# Designing an Antibody Interface on an SCP2 Sterol-Binding Domain Protein

The target is an SCP2 sterol-binding domain-containing protein from Myxococcia. The site poses a mixed chemical problem. One side is a helix rich in acid (Gln8, Glu9, Glu12, Glu13). Beside it run strands carrying Gln34, Lys36, Ser38, Arg55, Glu56 and Glu57, a glycine-rich turn (Gly39 to Asp44), and a small patch at Val58 and Thr60. A binder has to answer negative charge, exposed backbone and a little greasy surface all at once.

Target sequence: MMSDLTPQEIFEERIAEGLRKNPDEAKRINAVFQFKISGPDGGDWVVDLTVPEVREEVATDAQCTVTMRDKDFVDMVEGTLAPTQAFMTGKLGVDGDIGLAMKLQAIFNLQG

The binder is an antibody Fv, with heavy chain HC and light chain LC, each numbered sequentially from its first residue.

Starting design: VH: EVKLVESGGGLVKPGGSLKLSCAASGFDISQFRMSWIRQTPEKRLEWVATIRALSGDTYYPDSVKGRFTISKDNARNTLYLQMSSLRSGDTALYYCTRPGKGGHGLAVWGQGTTVTVSS VL: DVLMTQTPLSLPVSLGDQASISCRSSQSLQSSSRLNRFEWYLQKPGQSPKLLIYKVSNRASGVPDRFSGSGSGTDFTLKISRVEAEDLGVYYCFQKIGAQLTFGSGTKLEIK

Folding the sequences together gives this model.
């Protein structure tokens, strides 16, 4: 019933394609996000909206760090877990600029 | 200069234990996913363990899961592989590796340290 | 589990020949995230493996342009347009899916 989508596919296919298709929209956010995704399908991804690009990397200059479990991240991106609910229940951790965290949905939807 | 140097290999009897070290220089080990790769006498390359940079989560193939433990000491800039319940099939040259900048490939390898498991 | 089968296992050549090495994956590598983690490595005699090609076709730093990679789906090819003595050694294809790293069986490039 649920998607077999993984964080790697989200970052390296969906988000990366959105950055390629909409570079000016990405650059208007003008920020570097670090994602710390735990779990078997997790990893460390940088979404650098200043270039723009996606890298599997640890950034020294991220303004916003987002922490989630792999399955919760997928649910949030697919819309079955609201970002505000994830934050309030502790499934979404945010360090750094919270105003940037409010733009997460825009990042996920850059592909159109 | 980015460099990895493995040490701690040697001759061990089956069922024995050994701890390998990998000293990193020229970069901060806390910022990279790190892996151990081994090369068998038949020249096969086999993944052995990975430790994730930020979460510290560890991953192993079934062949070593429960017997090997990857760990790191960020203050000493050193990666470790604790091996236990060693078998003859664990005889190999053990490399530590780091990805390239941007997460591309296994761009940095040490020279390896040899583990021989023999009666 | 992904199996990576290389052919041939041994490839005898004369210097100056073109060489072609094949790698077949047991799983289709159609998605960009999986293709972004398909790589080729060369191990010269007495040395550690070195990254040659990443993302199917991108040459690593310092790799001569006589090396080219291609492929999609299950079938991947490394070509050397004109073999030189420094190219001799064992070539490995490689795939990372999630946390699992898998190397091919190896192809030894050697003089006839």

In the starting model, HC Leu54 lies against target Gln34, Lys36, Asp44 and Val58, while LC Arg37 forms a salt bridge with target Glu12 and Glu56. Every structure and every outcome here is computed by a structure prediction model; nothing was measured in the laboratory.

## 1. LC Ser32 to Arg

Problem. LC Ser32 sits in CDR-L1, facing the acidic helix. Should I expect the mutation Ser32 to Arg to leave binding to the target intact, or change it?

Solution. Leave it intact, by prediction: the variant comes out about level with the starting design, which stays the running best. Ser32 makes a backbone hydrogen bond to target Glu13 and rests against it. Arg32 still rests against Glu13, but the hydrogen bond is gone. Placing a positive charge beside an acid may offset that loss.

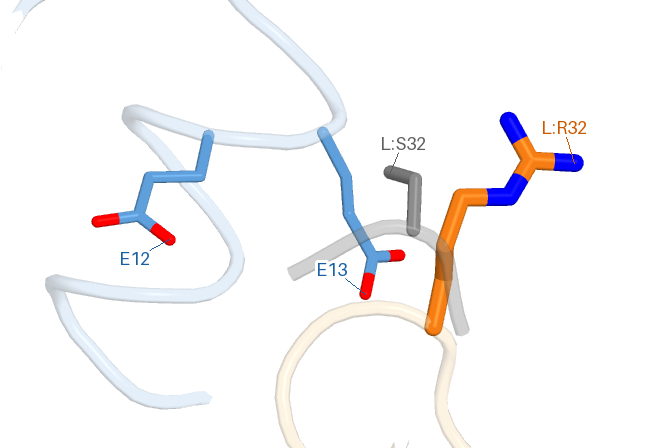
LC Ser32 to Arg, with the old side chain in gray, the new one in orange and target Glu12 and Glu13 in blue. Throughout, dashed lines are the polar contacts of just the one model drawn; some don't hold up in repeat predictions, and the text doesn't count them.

## 2. HC Gln31 to Leu, HC Arg52 to Lys, LC Ser32 to His

Problem. Three mutations arrive together, in CDR-H1, CDR-H2 and CDR-L1. Do they impair predicted binding of this binder to the target?

Solution. Yes, predicted binding is badly impaired, and the starting design remains the running best. Before the change, HC Gln31 touches target Val58, HC Arg52 hydrogen-bonds to the backbone of Gly39 and Gly42 while lying along Gly42 and Gly43, and LC Ser32 engages Glu13. Afterwards the model cannot settle on a placement for any of the three new residues. With no dependable contacts to compare, the cause stays open, and no single mutation can be blamed.

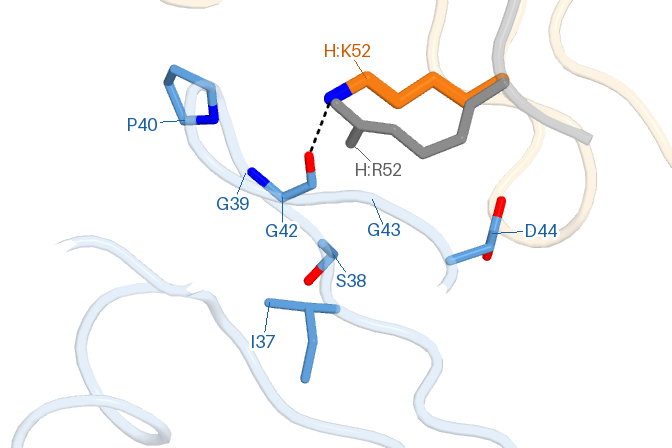
HC Arg52 to Lys, with target Ile37, Ser38, Gly39, Pro40, Gly42, Gly43 and Asp44.

## 3. HC Gln31 to Leu, LC Ser32 to Arg, LC Lys96 to Arg

Problem. HC position 31 and LC position 32 change again, now alongside LC Lys96 in CDR-L3. True or false: this variant is predicted to bind the target less tightly than the running best does.

Solution. False; it is predicted to bind more tightly, by a plain margin, and becomes the running best. HC Leu31 reaches target Thr60 as well as Val58, where Gln31 met only Val58. LC Arg32 keeps both the backbone hydrogen bond and the contact with Glu13. LC Arg96 forms a salt bridge with Glu56, where Lys96 had no steady partner. One backbone hydrogen bond, from HC Gly103 to Glu56, is lost. Since LC Arg32 alone made little difference, the gain probably rests on the other two mutations or on the combination, with the new charge pairing a plausible contributor.

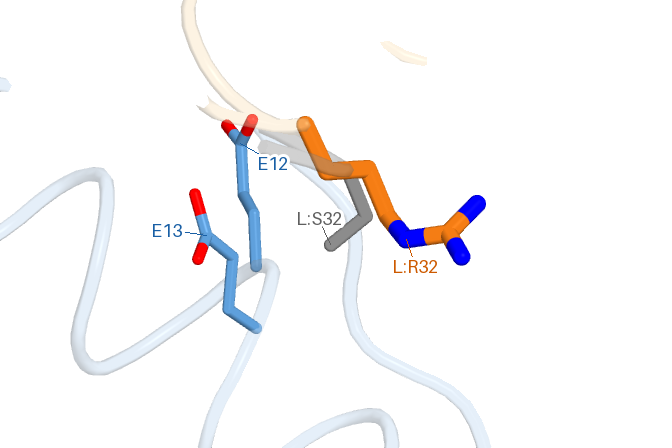
LC Ser32 to Arg, with target Glu12 and Glu13.

## 4. HC Ala53 to His, LC Ser31 to Lys, LC Arg96 to Lys

Problem. Starting from the variant just adopted, HC Ala53 in CDR-H2 and LC Ser31 in CDR-L1 change, and LC position 96 returns to Lys. Tell me plainly whether this set is predicted to help or harm the binder's binding.

Solution. Harm, and by a large predicted margin; the running best stands. HC Ala53 has only marginal contact with target Asp44 and Val58, LC Ser31 is similarly peripheral to Glu9 and Glu13, and LC Arg96 holds its salt bridge with Glu56. None of the replacements is placed dependably. Lys96 is also present in the starting design, which has a modelled interface, so its return alone seems an unlikely explanation. The rest cannot be separated.

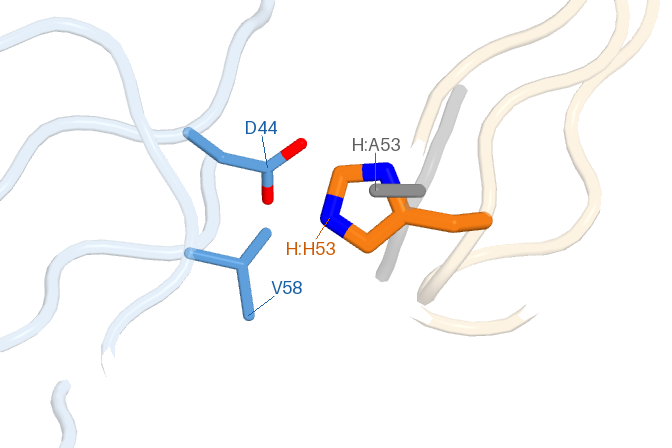
HC Ala53 to His, with target Asp44 and Val58.

## 5. HC Leu54 to Phe

Problem. HC Leu54 is in CDR-H2, at the strand surface. Relative to the running best, would Phe be expected to raise or lower binding to the target?

Solution. Lower it, most likely, and by a lot; Leu54 is kept. Leu54 lies against target Gln34, Lys36, Asp44 and Val58, and its backbone hydrogen-bonds to Asp44. Phe54 keeps that hydrogen bond and the contacts with Lys36 and Asp44, but loses Gln34 and Val58. A hydrogen bond from LC Ser33 to Glu13 also disappears. The bulkier aromatic ring probably suits this spot poorly.

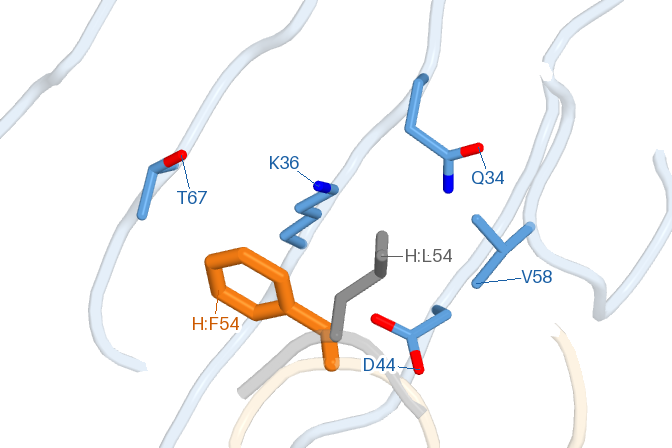
HC Leu54 to Phe, with target Gln34, Lys36, Asp44, Val58 and Thr67.

## 6. HC Leu54 to Tyr

Problem. The same CDR-H2 position now receives an aromatic ring with a hydroxyl group. Is Tyr likely to make the binder stickier toward the target?

Solution. No, likely far less sticky, so Leu54 stays in the running best. Leu54's four-residue contact and backbone hydrogen bond to Asp44 have no reliable counterpart, because the model does not place Tyr54 with confidence. Size is again a reasonable suspect, though without a dependable pose this remains a guess.

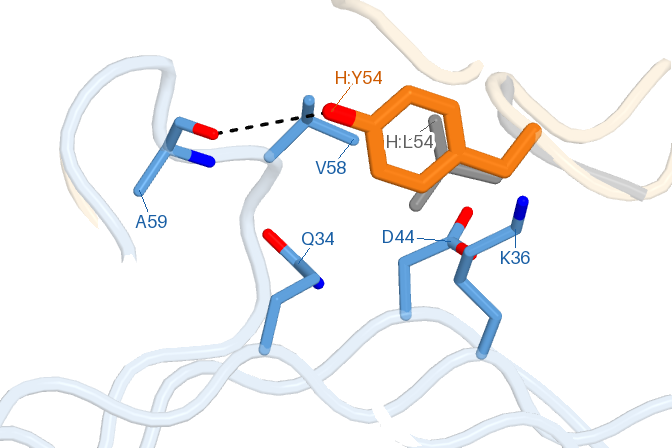
HC Leu54 to Tyr, with target Gln34, Lys36, Asp44, Val58 and Ala59.

## 7. HC Leu54 to Val

Problem. Now the side chain at HC position 54 shrinks but stays greasy. Should I expect Val to leave binding to the target intact, or change it?

Solution. Change it, for the worse, with a large predicted drop; the running best is unchanged. Val54 still meets target Lys36, Asp44 and Val58, but it misses Gln34 and the backbone hydrogen bond to Asp44 is gone. Nearby, HC Asp57 loses its hydrogen bond to the backbone of Gly39. Val is probably too short to fill the space Leu occupies.

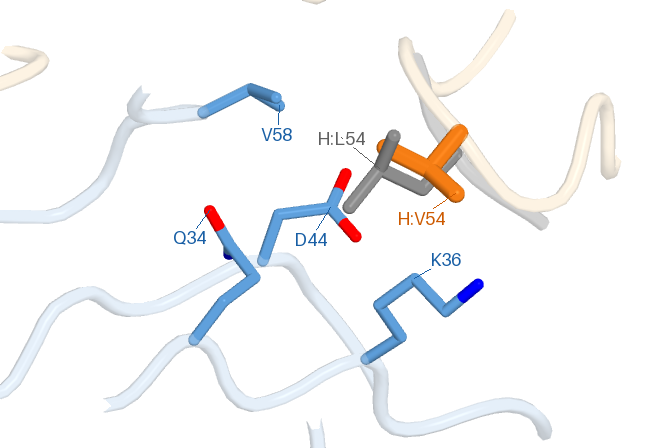
HC Leu54 to Val, with target Gln34, Lys36, Asp44 and Val58.

## 8. HC Leu31 to Glu

Problem. HC Leu31, in CDR-H1, is swapped for an acid. Does this impair predicted binding of the binder to the target?

Solution. No; predicted binding is left roughly intact, and the running best keeps Leu31. Both Leu31 and Glu31 lie against target Val58 and Thr60. The unchanged contacts fit the level result, and suggest that this edge of the interface does not insist on a greasy side chain.

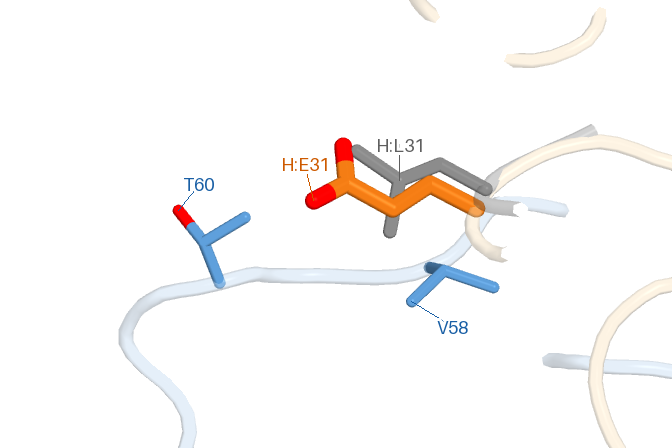
HC Leu31 to Glu, with target Val58 and Thr60.

## 9. HC Arg52 to Tyr

Problem. HC Arg52 reaches across the glycine-rich turn from CDR-H2. True or false: the Tyr variant is predicted to bind the target less tightly than the running best does.

Solution. False; it is predicted to bind much more tightly, and becomes the running best. Oddly, the local contacts shrink. Arg52 hydrogen-bonds to the backbone of target Gly39, Pro40 and Gly42 and lies along Gly42 and Gly43, whereas Tyr52 meets only Gly43. Elsewhere, the backbone hydrogen bond between HC Gly103 and Glu56 returns. That may help, but the contacts do not account for so large a gain.

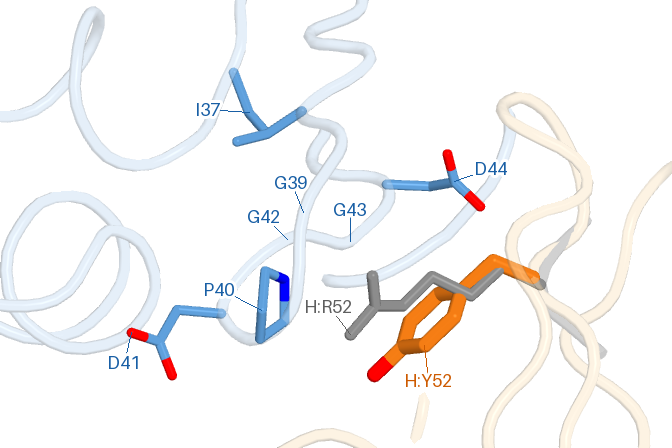
HC Arg52 to Tyr, with target Ile37, Gly39, Pro40, Asp41, Gly42, Gly43 and Asp44.

## 10. LC Ile97 to Leu

Problem. LC Ile97 is in CDR-L3, and the mutation swaps one greasy side chain for another of equal size. Tell me plainly whether it is predicted to help or harm the binder's binding.

Solution. Neither, really; the prediction is about level, and Ile97 stays. Neither residue has a steady contact with the target, which fits the result. LC Ser33 picks up a contact with target Glu9, without visible benefit.

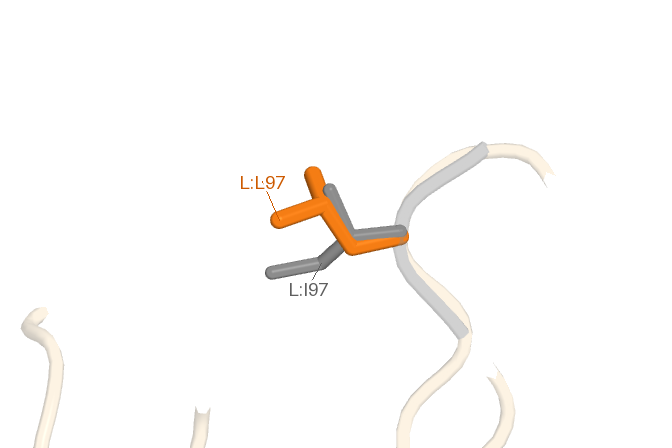
LC Ile97 to Leu, with no target residue close enough to be drawn.

## 11. HC Tyr59 to Arg, LC Ser31 to Glu, LC Arg37 to Phe

Problem. One CDR-H2 mutation joins two in CDR-L1. Relative to the running best, would the set be expected to raise or lower binding to the target?

Solution. Lower it, most likely, and severely; the running best is retained. HC Arg59 keeps Tyr59's hydrogen bond to the backbone of target Gly39 but loses the contact with Pro40. LC Ser31's marginal contact with Glu9 and Glu13 vanishes with Glu31. LC Arg37 gives up its salt bridge with Glu12 and Glu56, and Phe37 lies against Gln8 instead. Losing a positive charge opposite two acids is a plausible cause, but the three mutations are not separated.

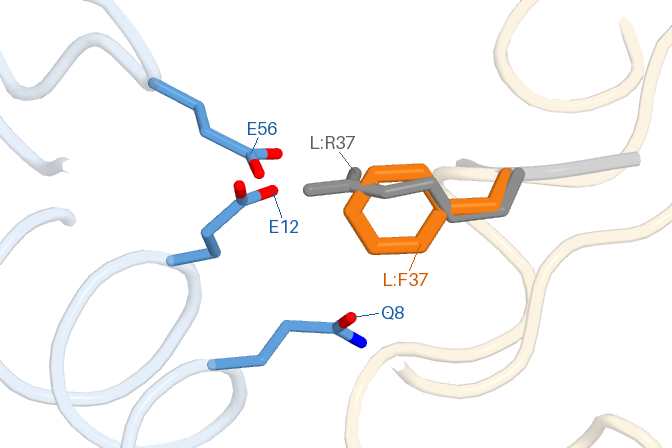
LC Arg37 to Phe, with target Gln8, Glu12 and Glu56.

## 12. HC His104 to Tyr

Problem. HC His104 lies in CDR-H3. Is Tyr likely to make the binder stickier toward the target?

Solution. No, likely unchanged, so His104 remains in the running best. Neither His104 nor Tyr104 has a steady contact with the target, so a level prediction is unsurprising.

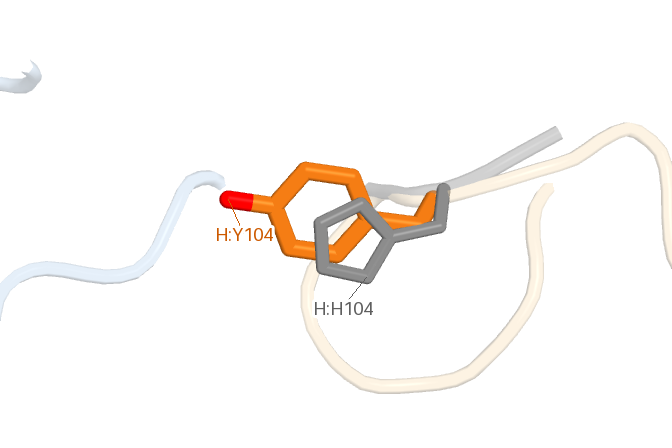
HC His104 to Tyr, with no target residue close enough to be drawn.

## 13. HC Leu31 to Asp, HC Tyr52 to His, HC Gly102 to Trp

Problem. Three heavy-chain loops change at once. Should I expect this set to leave binding to the target intact, or change it?

Solution. Change it, for the worse, by a large predicted margin; the running best holds. Asp31 only grazes target Val58, where Leu31 met Val58 and Thr60. His52 is just as marginal at Gly42 and Gly43. Gly102 loses its backbone hydrogen bond to Glu57, while Trp102 lies against Glu53 and Arg55. HC Ala53 also loses its backbone hydrogen bond to Asp44. New hydrogen bonds from LC Ser33 and LC Arg37 to Gln8 do not compensate. The bulk of Trp may disturb the loop, but no mutation is isolated.

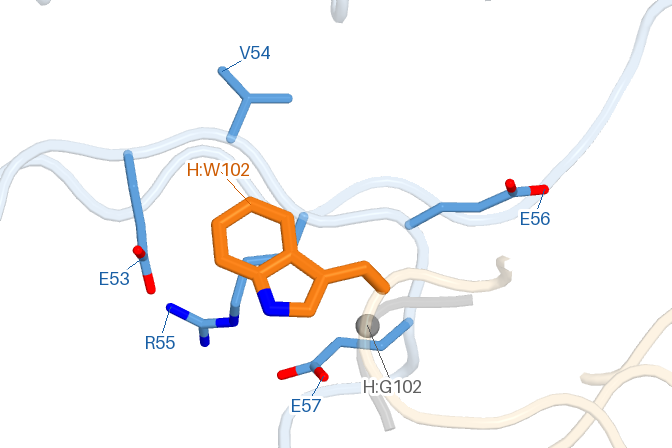
HC Gly102 to Trp, with target Glu53, Val54, Arg55, Glu56 and Glu57.

## 14. HC Tyr52 to Gln

Problem. HC position 52 trades its aromatic ring for an uncharged polar side chain. Does this impair predicted binding of the binder to the target?

Solution. No, it improves predicted binding, by a plain margin, and Gln52 enters the running best. Tyr52 and Gln52 both lie against target Gly43, and no other contact change stands out. The contacts therefore do not explain the gain.

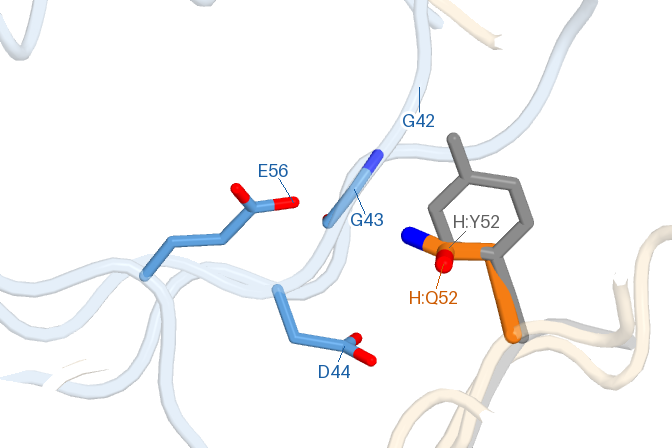
HC Tyr52 to Gln, with target Gly42, Gly43, Asp44 and Glu56.

## 15. HC Gly102 to Asn

Problem. HC Gly102, in CDR-H3, gains a small polar side chain. True or false: the Asn variant is predicted to bind the target less tightly than the running best does.

Solution. False; predicted binding is roughly equal, and Gly102 is kept. Gly102 makes a backbone hydrogen bond to target Glu57. Asn102 lacks it but lies against Arg55, a contact that may make up the difference.

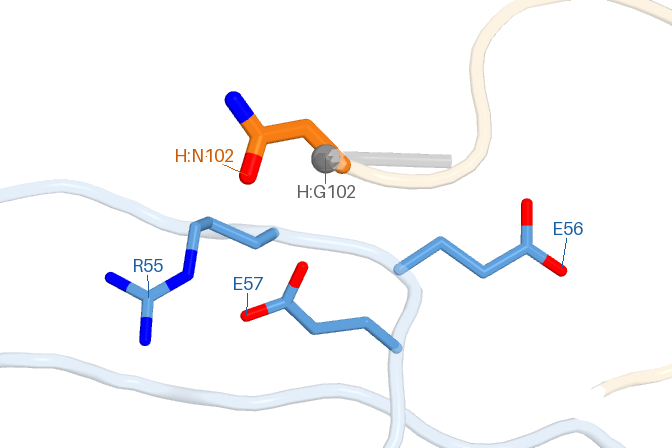
HC Gly102 to Asn, with target Arg55, Glu56 and Glu57.

## The design that results

The overall best is the variant adopted at HC Gln52. It also carries HC Leu31, LC Arg32 and LC Arg96, and is predicted to bind far better than the starting design.

Final design: VH: EVKLVESGGGLVKPGGSLKLSCAASGFDISLFRMSWIRQTPEKRLEWVATIQALSGDTYYPDSVKGRFTISKDNARNTLYLQMSSLRSGDTALYYCTRPGKGGHGLAVWGQGTTVTVSS VL: DVLMTQTPLSLPVSLGDQASISCRSSQSLQSRSRLNRFEWYLQKPGQSPKLLIYKVSNRASGVPDRFSGSGSGTDFTLKISRVEAEDLGVYYCFQRIGAQLTFGSGTKLEIK

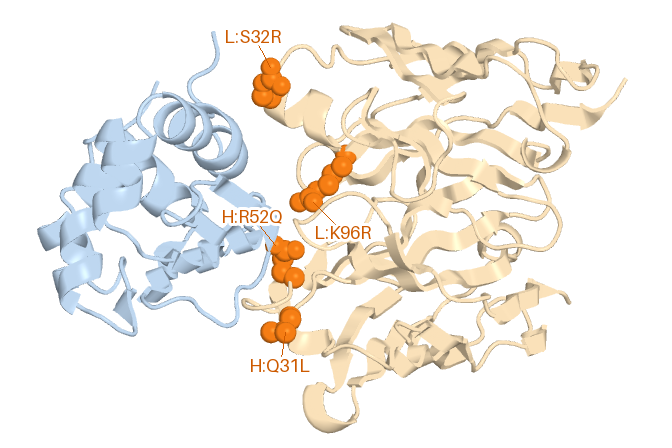
The whole final complex, target pale blue and binder pale orange, with the side chains that differ from the start as orange spheres.

## What this target wants from a binder

The predictions favor Leu at HC position 54 most clearly. It spans target Gln34, Lys36, Asp44 and Val58, and Phe, Tyr and Val each fare far worse alone, so both larger and smaller replacements are best avoided.

At HC position 52, beside Gly43, uncharged Tyr beats Arg, and Gln beats Tyr, even though Arg makes more contacts. A longer contact list is not always a better predicted binder. Lys and His there appear only in failed combinations, so their own effects are unknown.

Facing the target's acids, the predictions favor keeping LC Arg37 near Glu12 and Glu56, and LC Arg96 near Glu56. The support is suggestive, since both positions changed only alongside others. LC position 32 accepts Ser or Arg.

HC position 31 tolerates Leu or Glu against Val58 and Thr60. HC position 102 accepts Gly or Asn, while Trp is a risk seen only in company. HC position 104 and LC position 97 have no steady contact, and the single swaps tried there change little.